# Mutating an antibody Fv against a DRBM domain-containing protein

The target is a DRBM domain-containing protein from Gelatoporiaceae: MSTDDGVVALNNLLQQRNELHLLVWEDKPSGPRHDTIWTSRCRLQGEVIGEGQGGQKQKARNMAAKEAVKALTNLENH

The starting Fv, numbered sequentially along each chain: VH: EVQLQESGPGLVKPGGSLSLSCAASGFTLSYSLFSWVRQTPERGLEWVAYISSIGYHDYAPSTVKGRFTVSRDNAKNTLYLQMNSLTSEDTAVYYCAARNIGTKNLKPYWGQGTLVTVSS VL: DIQMTQSPASLSASVGDRVTITCRASENFIPGLAWYQQKPGKSPKLLVYNTDILQEGVPSRFSGSGSGTDFSLTISSLQPEDFATYYCQHTSQDPRTFGSGTKLEIK

This is the structural model for those sequences.
């Protein structure tokens, strides 16, 4: 299952950087109670490095974390 | 060596518009997180706006939100703040500040500041 | 919005003194507080981030502490170059509000 791998990958990457303690999650529900959409942001030292949405908080966090891993690993620098 | 340089000072009448720029050198903008912070003697430092390396942005409360827009041009290594519907309350020294998520400890860098005056 | 109440607004002290500046949040927030030093005509300089982590190049006489809504910056032995204005800022959520500042003057 790869749906939760993003948060684990982010935690591992930040642990290797000795920056895991600087990671903070911001989770906000929106929409009607029976159809809640979660928006999750991960902040590193207050700076938003990933954002995601989903019907459950953990899915929103996983999306945000995958975006953050891309930013931190410089995948756009080939 | 990292340097940030805001555009020169601006004078504008109430209701007018002004665009500030902040030119960055010594690091790649695409991994940078930027803030605009302004300062007056009366109110001290006030956070204005923020734009992240992934394009997330947010603005200070209703006194700024809706009137100001932050953007970035990675090809020019430049950050912008578009300010509309200006009032005398917007008179301040404006700083840009940057952090690079690829560098150790997210060390912040500051420009020297530029004065914006909103006056009749 | 979270408001940051900083005290004292001004402080007179002598070289060698131990000084403490406080910052109180109007409500709990996601942990993450910064302290800045600013000298006249200069841009702010970060001293402490994430409440208690000293920025690279900042002398060890500076330290930060706090939790919940109550935070402090301590200078253990004041030096001539420490006379400046100090600001706190909460940084873990928007808006990233600054405190009103504390002006530290030589006695």
């Amino acid at each position: 299952m790869s749906t939760d791998d993003g948060v684990v990958a982010l935690n591992n990457l930040l642990q290797q950087r000795n920056e895991l303690h600087l990671l903070v999650w911001e989770d906000k529900p929106s929409g009607p109670r029976h159809d809640t959409i979660w928006t999750s942001r991960c902040r590193l030292q207050g700076e938003v490095i990933g954002e995601g949405q989903g019907g459950q908080k953990q899915k929103a966090r996983n999306m945000a974390a995958k975006e953050a891993v891309k930013a931190l690993t410089n995948l756009e620098n080939h | 060596e990292v340097q940030l340089q805001e555009s020169g000072p601006g004078l504008v009448k109430p209701g007018g518009s002004l665009s500030l720029s902040c030119a960055a050198s010594g690091f790649t903008l695409s991994y940078s997180l930027f803030s605009w912070v302004r300062q007056t003697p009366e109110r001290g430092l006030e956070w204005v706006a923020y734009i992240s390396s992934i394009g997330y942005h947010d603005y200070a409360p209703s006194t700024v939100k809706g009137r100001f827009t932050v953007s970035r041009d990675n090809a020019k290594n430049t950050l912008y703040l578009q300010m509309n519907s200006l009032t005398s309350e917007d008179t301040a020294v404006y700083y840009c500040a940057a952090r690079n998520i690829g560098t150790k400890n997210l060390k912040p860098y500051w420009g020297q500041g530029t004065l914006v005056t909103v006056s009749s | 919005d979270i408001q940051m109440t900083q005290s004292p607004a001004s402080l007179s002290a002598s070289v060698g003194d131990r000084v403490t500046i406080t910052c109180r949040a109007s409500e709990n927030f996601i942990p993450g507080l910064a302290w800045y030093q600013q000298k006249p005509g200069k841009s702010p300089k970060l001293l402490v981030y994430n409440t208690d982590i000293l920025q690279e190049g900042v002398p060890s006489r500076f330290s930060g502490s706090g939790s919940g809504t109550d935070f402090s910056l301590t200078i253990s032995s004041l030096q001539p170059e420490d006379f400046a204005t100090y600001y706190c800022q909460h940084t873990s959520q928007d808006p990233r509000t600054f405190g009103s500042g504390t002006k530290l003057e030589i006695k």

Every structure and effect described here is a computed prediction, and none has been confirmed by experiment.

## The helix at target L75 and the light-chain loops

Step 1. Introduced into the starting design, heavy Y31E produces no net change in predicted binding. The CDR-H1 tyrosine rests against target N74, whereas glutamate only grazes L75, suggesting that this helix contact contributes little. The parent, meaning the best design so far, stays.

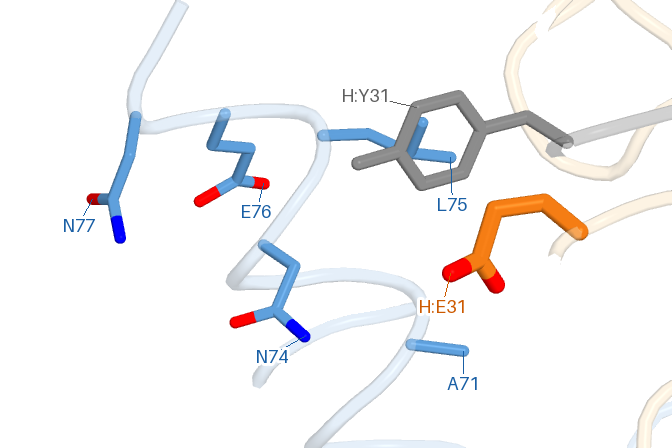
Heavy Y31E near target N74 and L75, with the old side chain gray, the new one orange and target residues blue. Here and below, any dashes link polar atoms that lie close in one sampled model; the text counts only contacts that most of the models share.

Step 2. With heavy G102F + light S92Y, the binder is predicted to hold the target as before. Phenylalanine gives CDR-H3 a contact with target L75 that glycine lacked. In CDR-L3, serine skims target V24, R43 and G46, and tyrosine skims only R43. Neither mutation is kept.

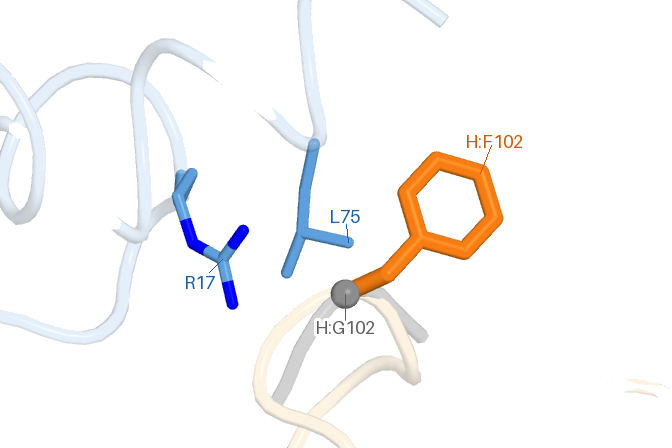
Heavy G102F with target R17 and L75.

Step 3. Following heavy S53I + light G32F + light S92Y, the binder is expected to bind more tightly. Heavy I53 in CDR-H2 settles against target A71, which serine only brushed. Light F32 in CDR-L1 covers target L22, Q45 and G46, where glycine had no steady contact, and light Y92 now meets V24. Hydrogen bonds form from heavy Y31 to target H78 and light N50 to Q45, while heavy R99 loses its bond to the Q45 backbone.

Burying more nonpolar surface plausibly explains the gain, though no mutation is isolated. This variant becomes the parent.

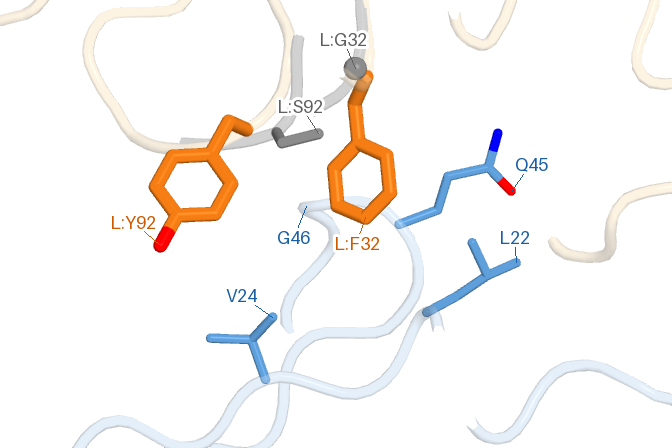
Light G32F + S92Y with target L22, V24, Q45 and G46, the old binder laid onto the new pose.

## The strands at target R43 and V48

Step 4. Heavy Y56F + heavy N100P + light N50Y seems strongly unfavorable to predicted binding, and no reliable complex emerges. In the parent, heavy Y56 lies against target R41 and V48, heavy N100 grazes L75, and light N50 hydrogen-bonds to Q45. Losing that bond or constraining CDR-H3 with proline could be responsible. The set is dropped.

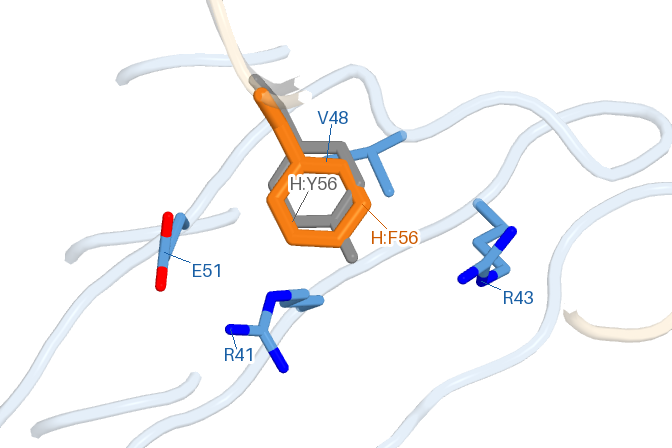
Heavy Y56F with target R41, R43, V48 and E51.

Step 5. In silico, heavy L33M + light Y92H + light D94Q should leave affinity about the same. Methionine takes over leucine's contact with target E47, histidine loosens the contact with V24, and glutamine replaces a salt bridge to R43 with a hydrogen bond. Heavy Y50 gains hydrogen bonds to target E47 and the V48 backbone, perhaps offsetting the losses. The parent stands.

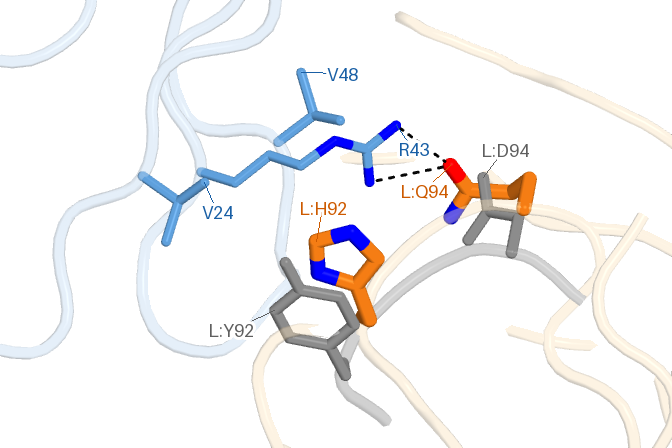
Light Y92H + D94Q with target V24, R43 and V48.

Step 6. Incorporating heavy L33D + Y50I + Y56P is predicted to reduce affinity sharply, leaving the pose uncertain. Aspartate puts a negative charge where leucine met target E47, isoleucine replaces a ring skirting R43, G46 and V48, and proline removes the ring lying on R41 and V48. Charge repulsion and a distorted CDR-H2 are both plausible causes. All are discarded.

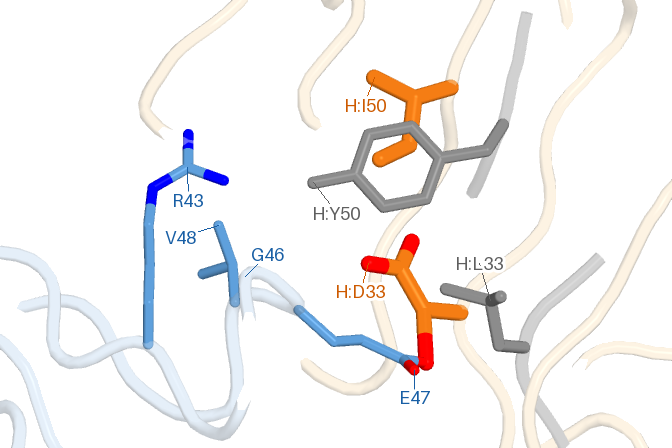
Heavy L33D + Y50I with target R43, G46, E47 and V48.

Step 7. Placed in the parent, light D94S produces a loss in predicted binding. The CDR-L3 aspartate forms a salt bridge with target R43, which serine scarcely reaches, and a new bond from the light Y92 backbone to R43 does not compensate. Since glutamine was tolerated in step 5, albeit alongside other mutations, a firm polar link may matter more than charge itself. Aspartate stays.

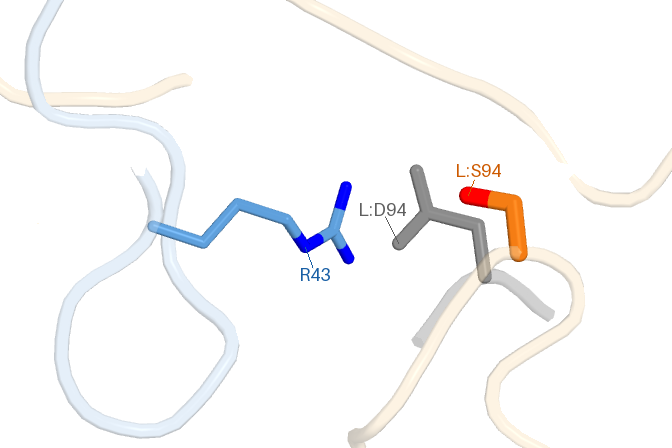
Light D94S with target R43.

## Around target G46 and I49

Step 8. With light Y49W + R96D, the binder is expected to bind far more loosely, and its placement becomes unreliable. Light Y49, in the framework, only brushes target Q45. Light R96 hydrogen-bonds to the target G46 backbone despite sitting near the like-charged R43. Aspartate might seem a better partner for R43, but it cannot donate that bond and may repel target E47. The bulky tryptophan could also contribute. Both are rejected.

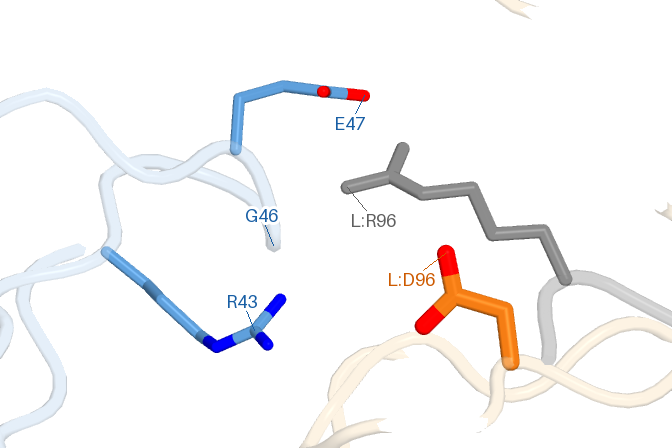
Light R96D with target R43, G46 and E47.

Step 9. Following heavy I54V + heavy R99N + light I30F, the binder is predicted to bind as tightly as the parent. Valine keeps isoleucine's contacts with target I49 and E67 but gives up V48 and G50. Asparagine loses the arginine's salt bridge to target E47, and phenylalanine loses a faint touch on V24. The contacts do not explain why this costs so little. The parent is retained.

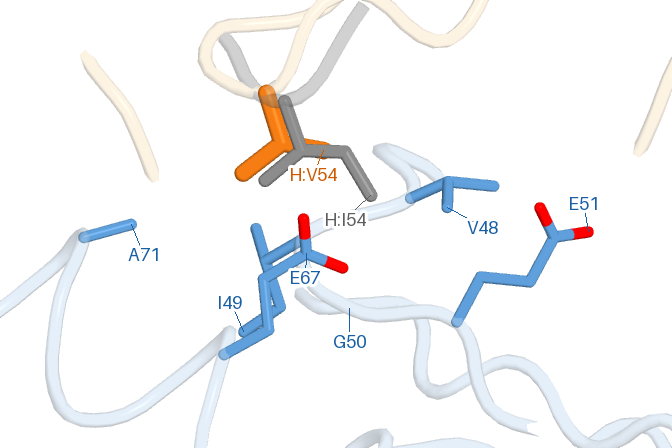
Heavy I54V with target V48, I49, G50, E51, E67 and A71.

Step 10. Heavy S52K + light R96P appears highly unfavorable to modelled binding and yields no trustworthy pose. Both original residues hydrogen-bond to the target backbone, heavy S52 at V48 and light R96 at G46. Lysine may be too long for the serine's place, and proline has no hydrogen to donate. Neither is carried forward.

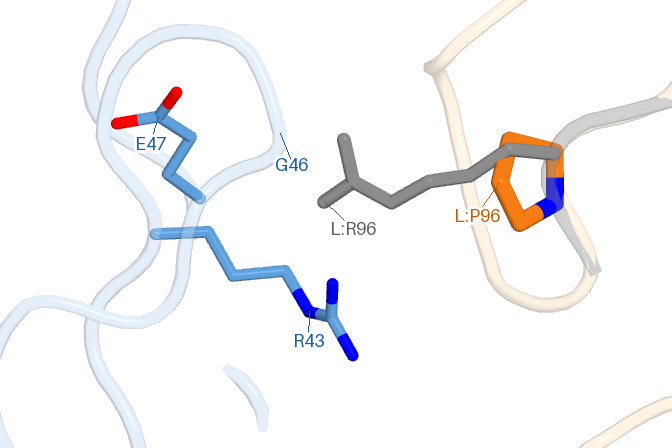
Light R96P with target R43, G46 and E47, the variant laid onto the earlier design's pose.

Step 11. In silico, heavy Y56A + light T91N should lower affinity. Alanine gives up the ring's contacts with target R41 and V48 and merely grazes E51. Asparagine presses on target G46, which threonine only brushed. The bonds from heavy S52 and light R96 to the target backbone both vanish, probably outweighing packing gained elsewhere. The parent stays.

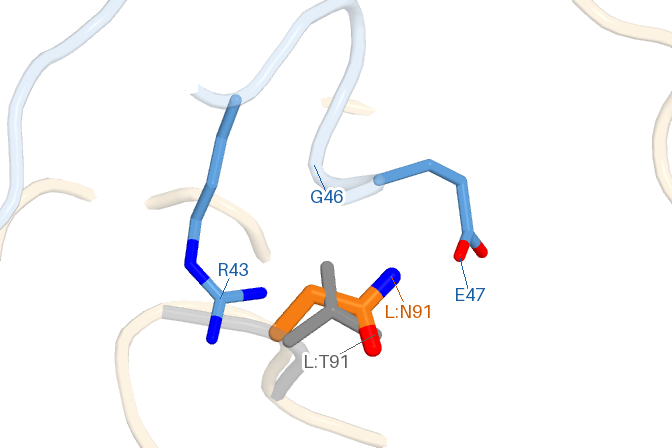
Light T91N with target R43, G46 and E47, the old binder laid onto the new pose.

## Target V24 and the surface around A71

Step 12. Incorporating light I30F alone is not expected to alter affinity. Isoleucine just reaches target V24, and phenylalanine finds no steady partner. As in step 9, this CDR-L1 position seems peripheral, so the ring adds nothing and is not kept.

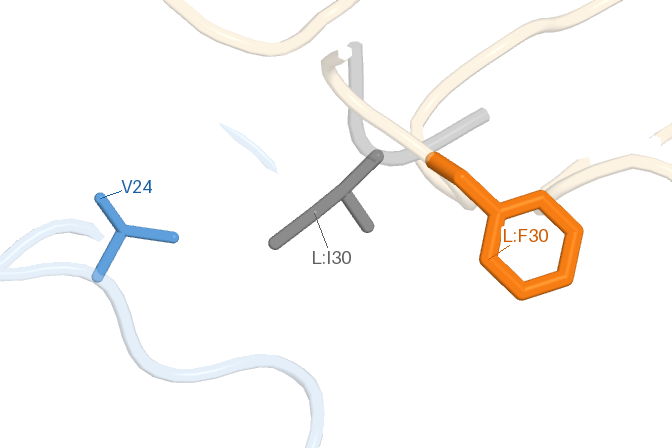
Light I30F with target V24.

Step 13. Introduced into the parent, heavy I53V + heavy G102K + light Y49F produces a loss in computed binding. Valine keeps the contact with target A71 and adds I49. Lysine grazes target L72 where glycine grazed R17, and phenylalanine skims Q45 as tyrosine did. Heavy Y31 loses its contact with target N74 and its bond to H78, and lysine's charge may sit poorly near R17, but the cause is unresolved. The set is dropped.

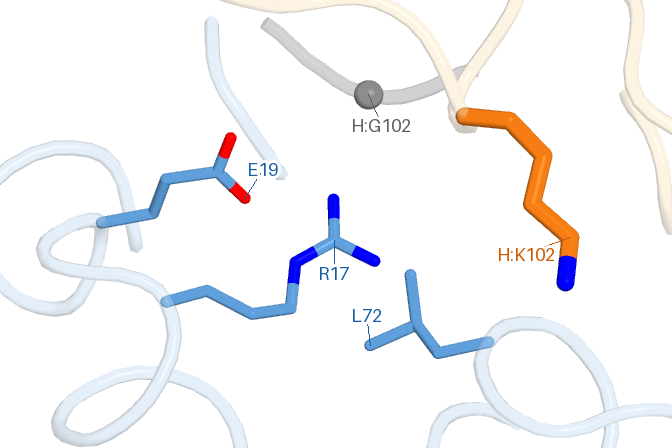
Heavy G102K with target R17, E19 and L72.

Step 14. With heavy I53E + I54L, the binder is predicted to bind much more loosely, with no dependable pose. In the parent, these isoleucines cover target A71, V48, I49, G50 and E67. Glutamate brings charge to a largely nonpolar patch near the acidic E67, and leucine branches differently from the isoleucine and valine tolerated at heavy 54. Either could spoil the fit, and both are discarded.

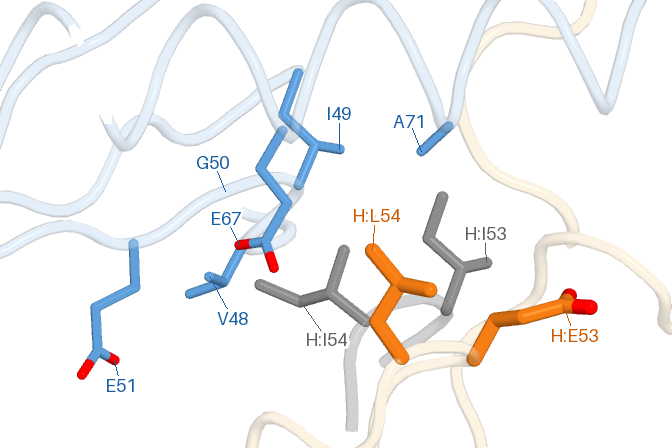
Heavy I53E + I54L with target V48, I49, G50, E51, E67 and A71.

## The turn from target Q45 to E47

Step 15. Following light T91Y, the binder is expected to bind more tightly. Threonine only brushes target Q45 and G46, whereas tyrosine lies against Q45. Light F32 loses its contact with G46 and light N50 its bond to Q45, so the ring's broad surface apparently more than compensates. This single mutation gives the new parent.

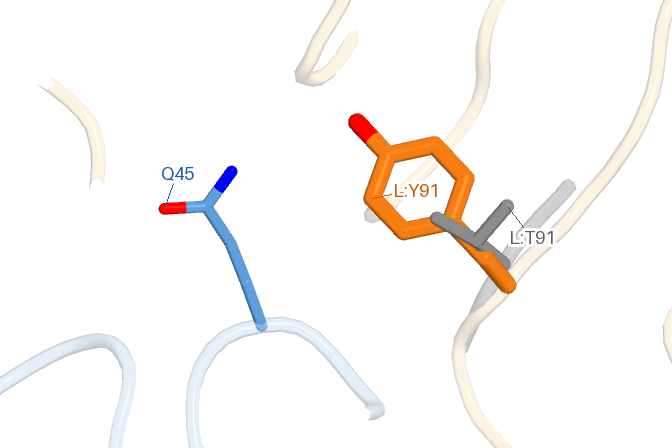
Light T91Y with target Q45.

Step 16. Heavy L33G + light Q93N seems favorable to predicted binding. Glycine largely gives up leucine's contact with target E47, and asparagine skims E26 and R43 just as glutamine did. Heavy Y50 now packs against and hydrogen-bonds to target E47, while heavy S52 closes on V48. Removing leucine may give the tyrosine room, but similar bonding appeared with methionine in step 5 without a gain, so the explanation is tentative. Both mutations join the parent.

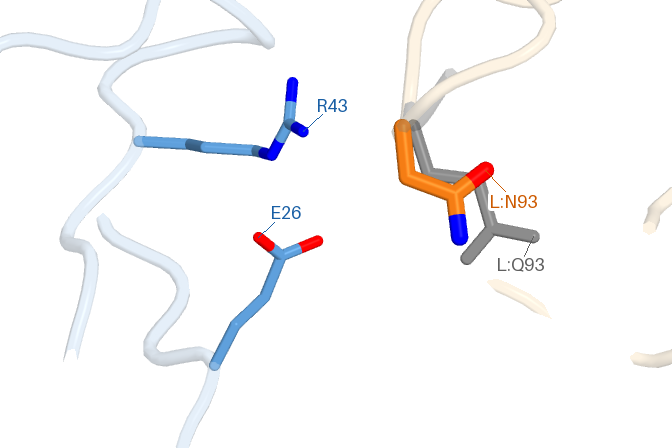
Light Q93N with target E26 and R43.

Step 17. In silico, heavy Y31W + I101L should not alter affinity. Tryptophan rests on target L75 and H78 as tyrosine does. Leucine keeps the contact with target E47 but loses L75, while heavy L106 gains one with Q45. These exchanges appear to balance, and the parent stays.

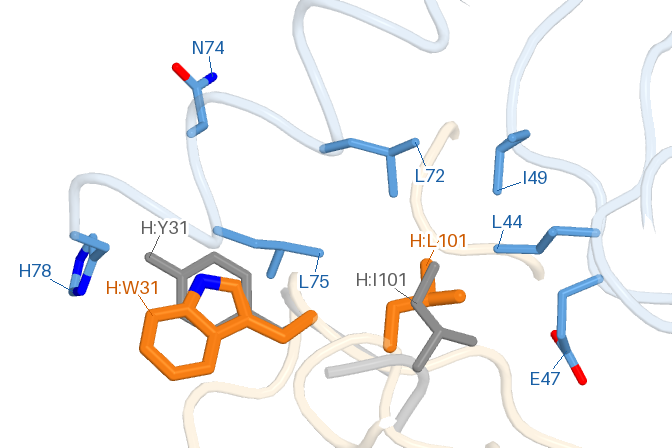
Heavy Y31W + I101L with target L44, E47, I49, L72, N74, L75 and H78.

## What this target wants from a binder

The best design comes from step 16 and carries heavy L33G + S53I and light G32F + T91Y + S92Y + Q93N. Its modelled interface is confident, and it is predicted to bind far better than the start.

Its sequence is: VH: EVQLQESGPGLVKPGGSLSLSCAASGFTLSYSGFSWVRQTPERGLEWVAYISIIGYHDYAPSTVKGRFTVSRDNAKNTLYLQMNSLTSEDTAVYYCAARNIGTKNLKPYWGQGTLVTVSS VL: DIQMTQSPASLSASVGDRVTITCRASENFIPFLAWYQQKPGKSPKLLVYNTDILQEGVPSRFSGSGSGTDFSLTISSLQPEDFATYYCQHYYNDPRTFGSGTKLEIK

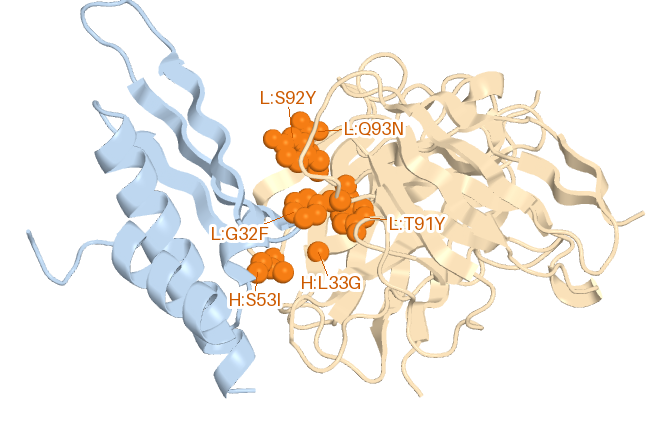
The final complex, with the target pale blue, the binder pale orange and side chains that differ from the start as orange spheres.

The predictions favor aromatic side chains at light 32, 91 and 92, covering target L22, V24 and Q45, with the clearest evidence for light Y91. Along target R41, V48 and I49, they favor branched nonpolar residues at heavy 53 and 54 and tyrosine at heavy 56. Glycine at heavy 33 suits a design in which heavy Y50 engages target E47.

They also favor keeping heavy S52 and light R96 bonded to the target backbone, and a polar partner for target R43 at light 94, such as aspartate. Larger rings at heavy 31, heavy 102 and light 30 bring no predicted gain. Serine at light 94 is best avoided. So, less certainly because they were tried only in combinations, are prolines in the contacting loops and acidic residues near target E47 or E67.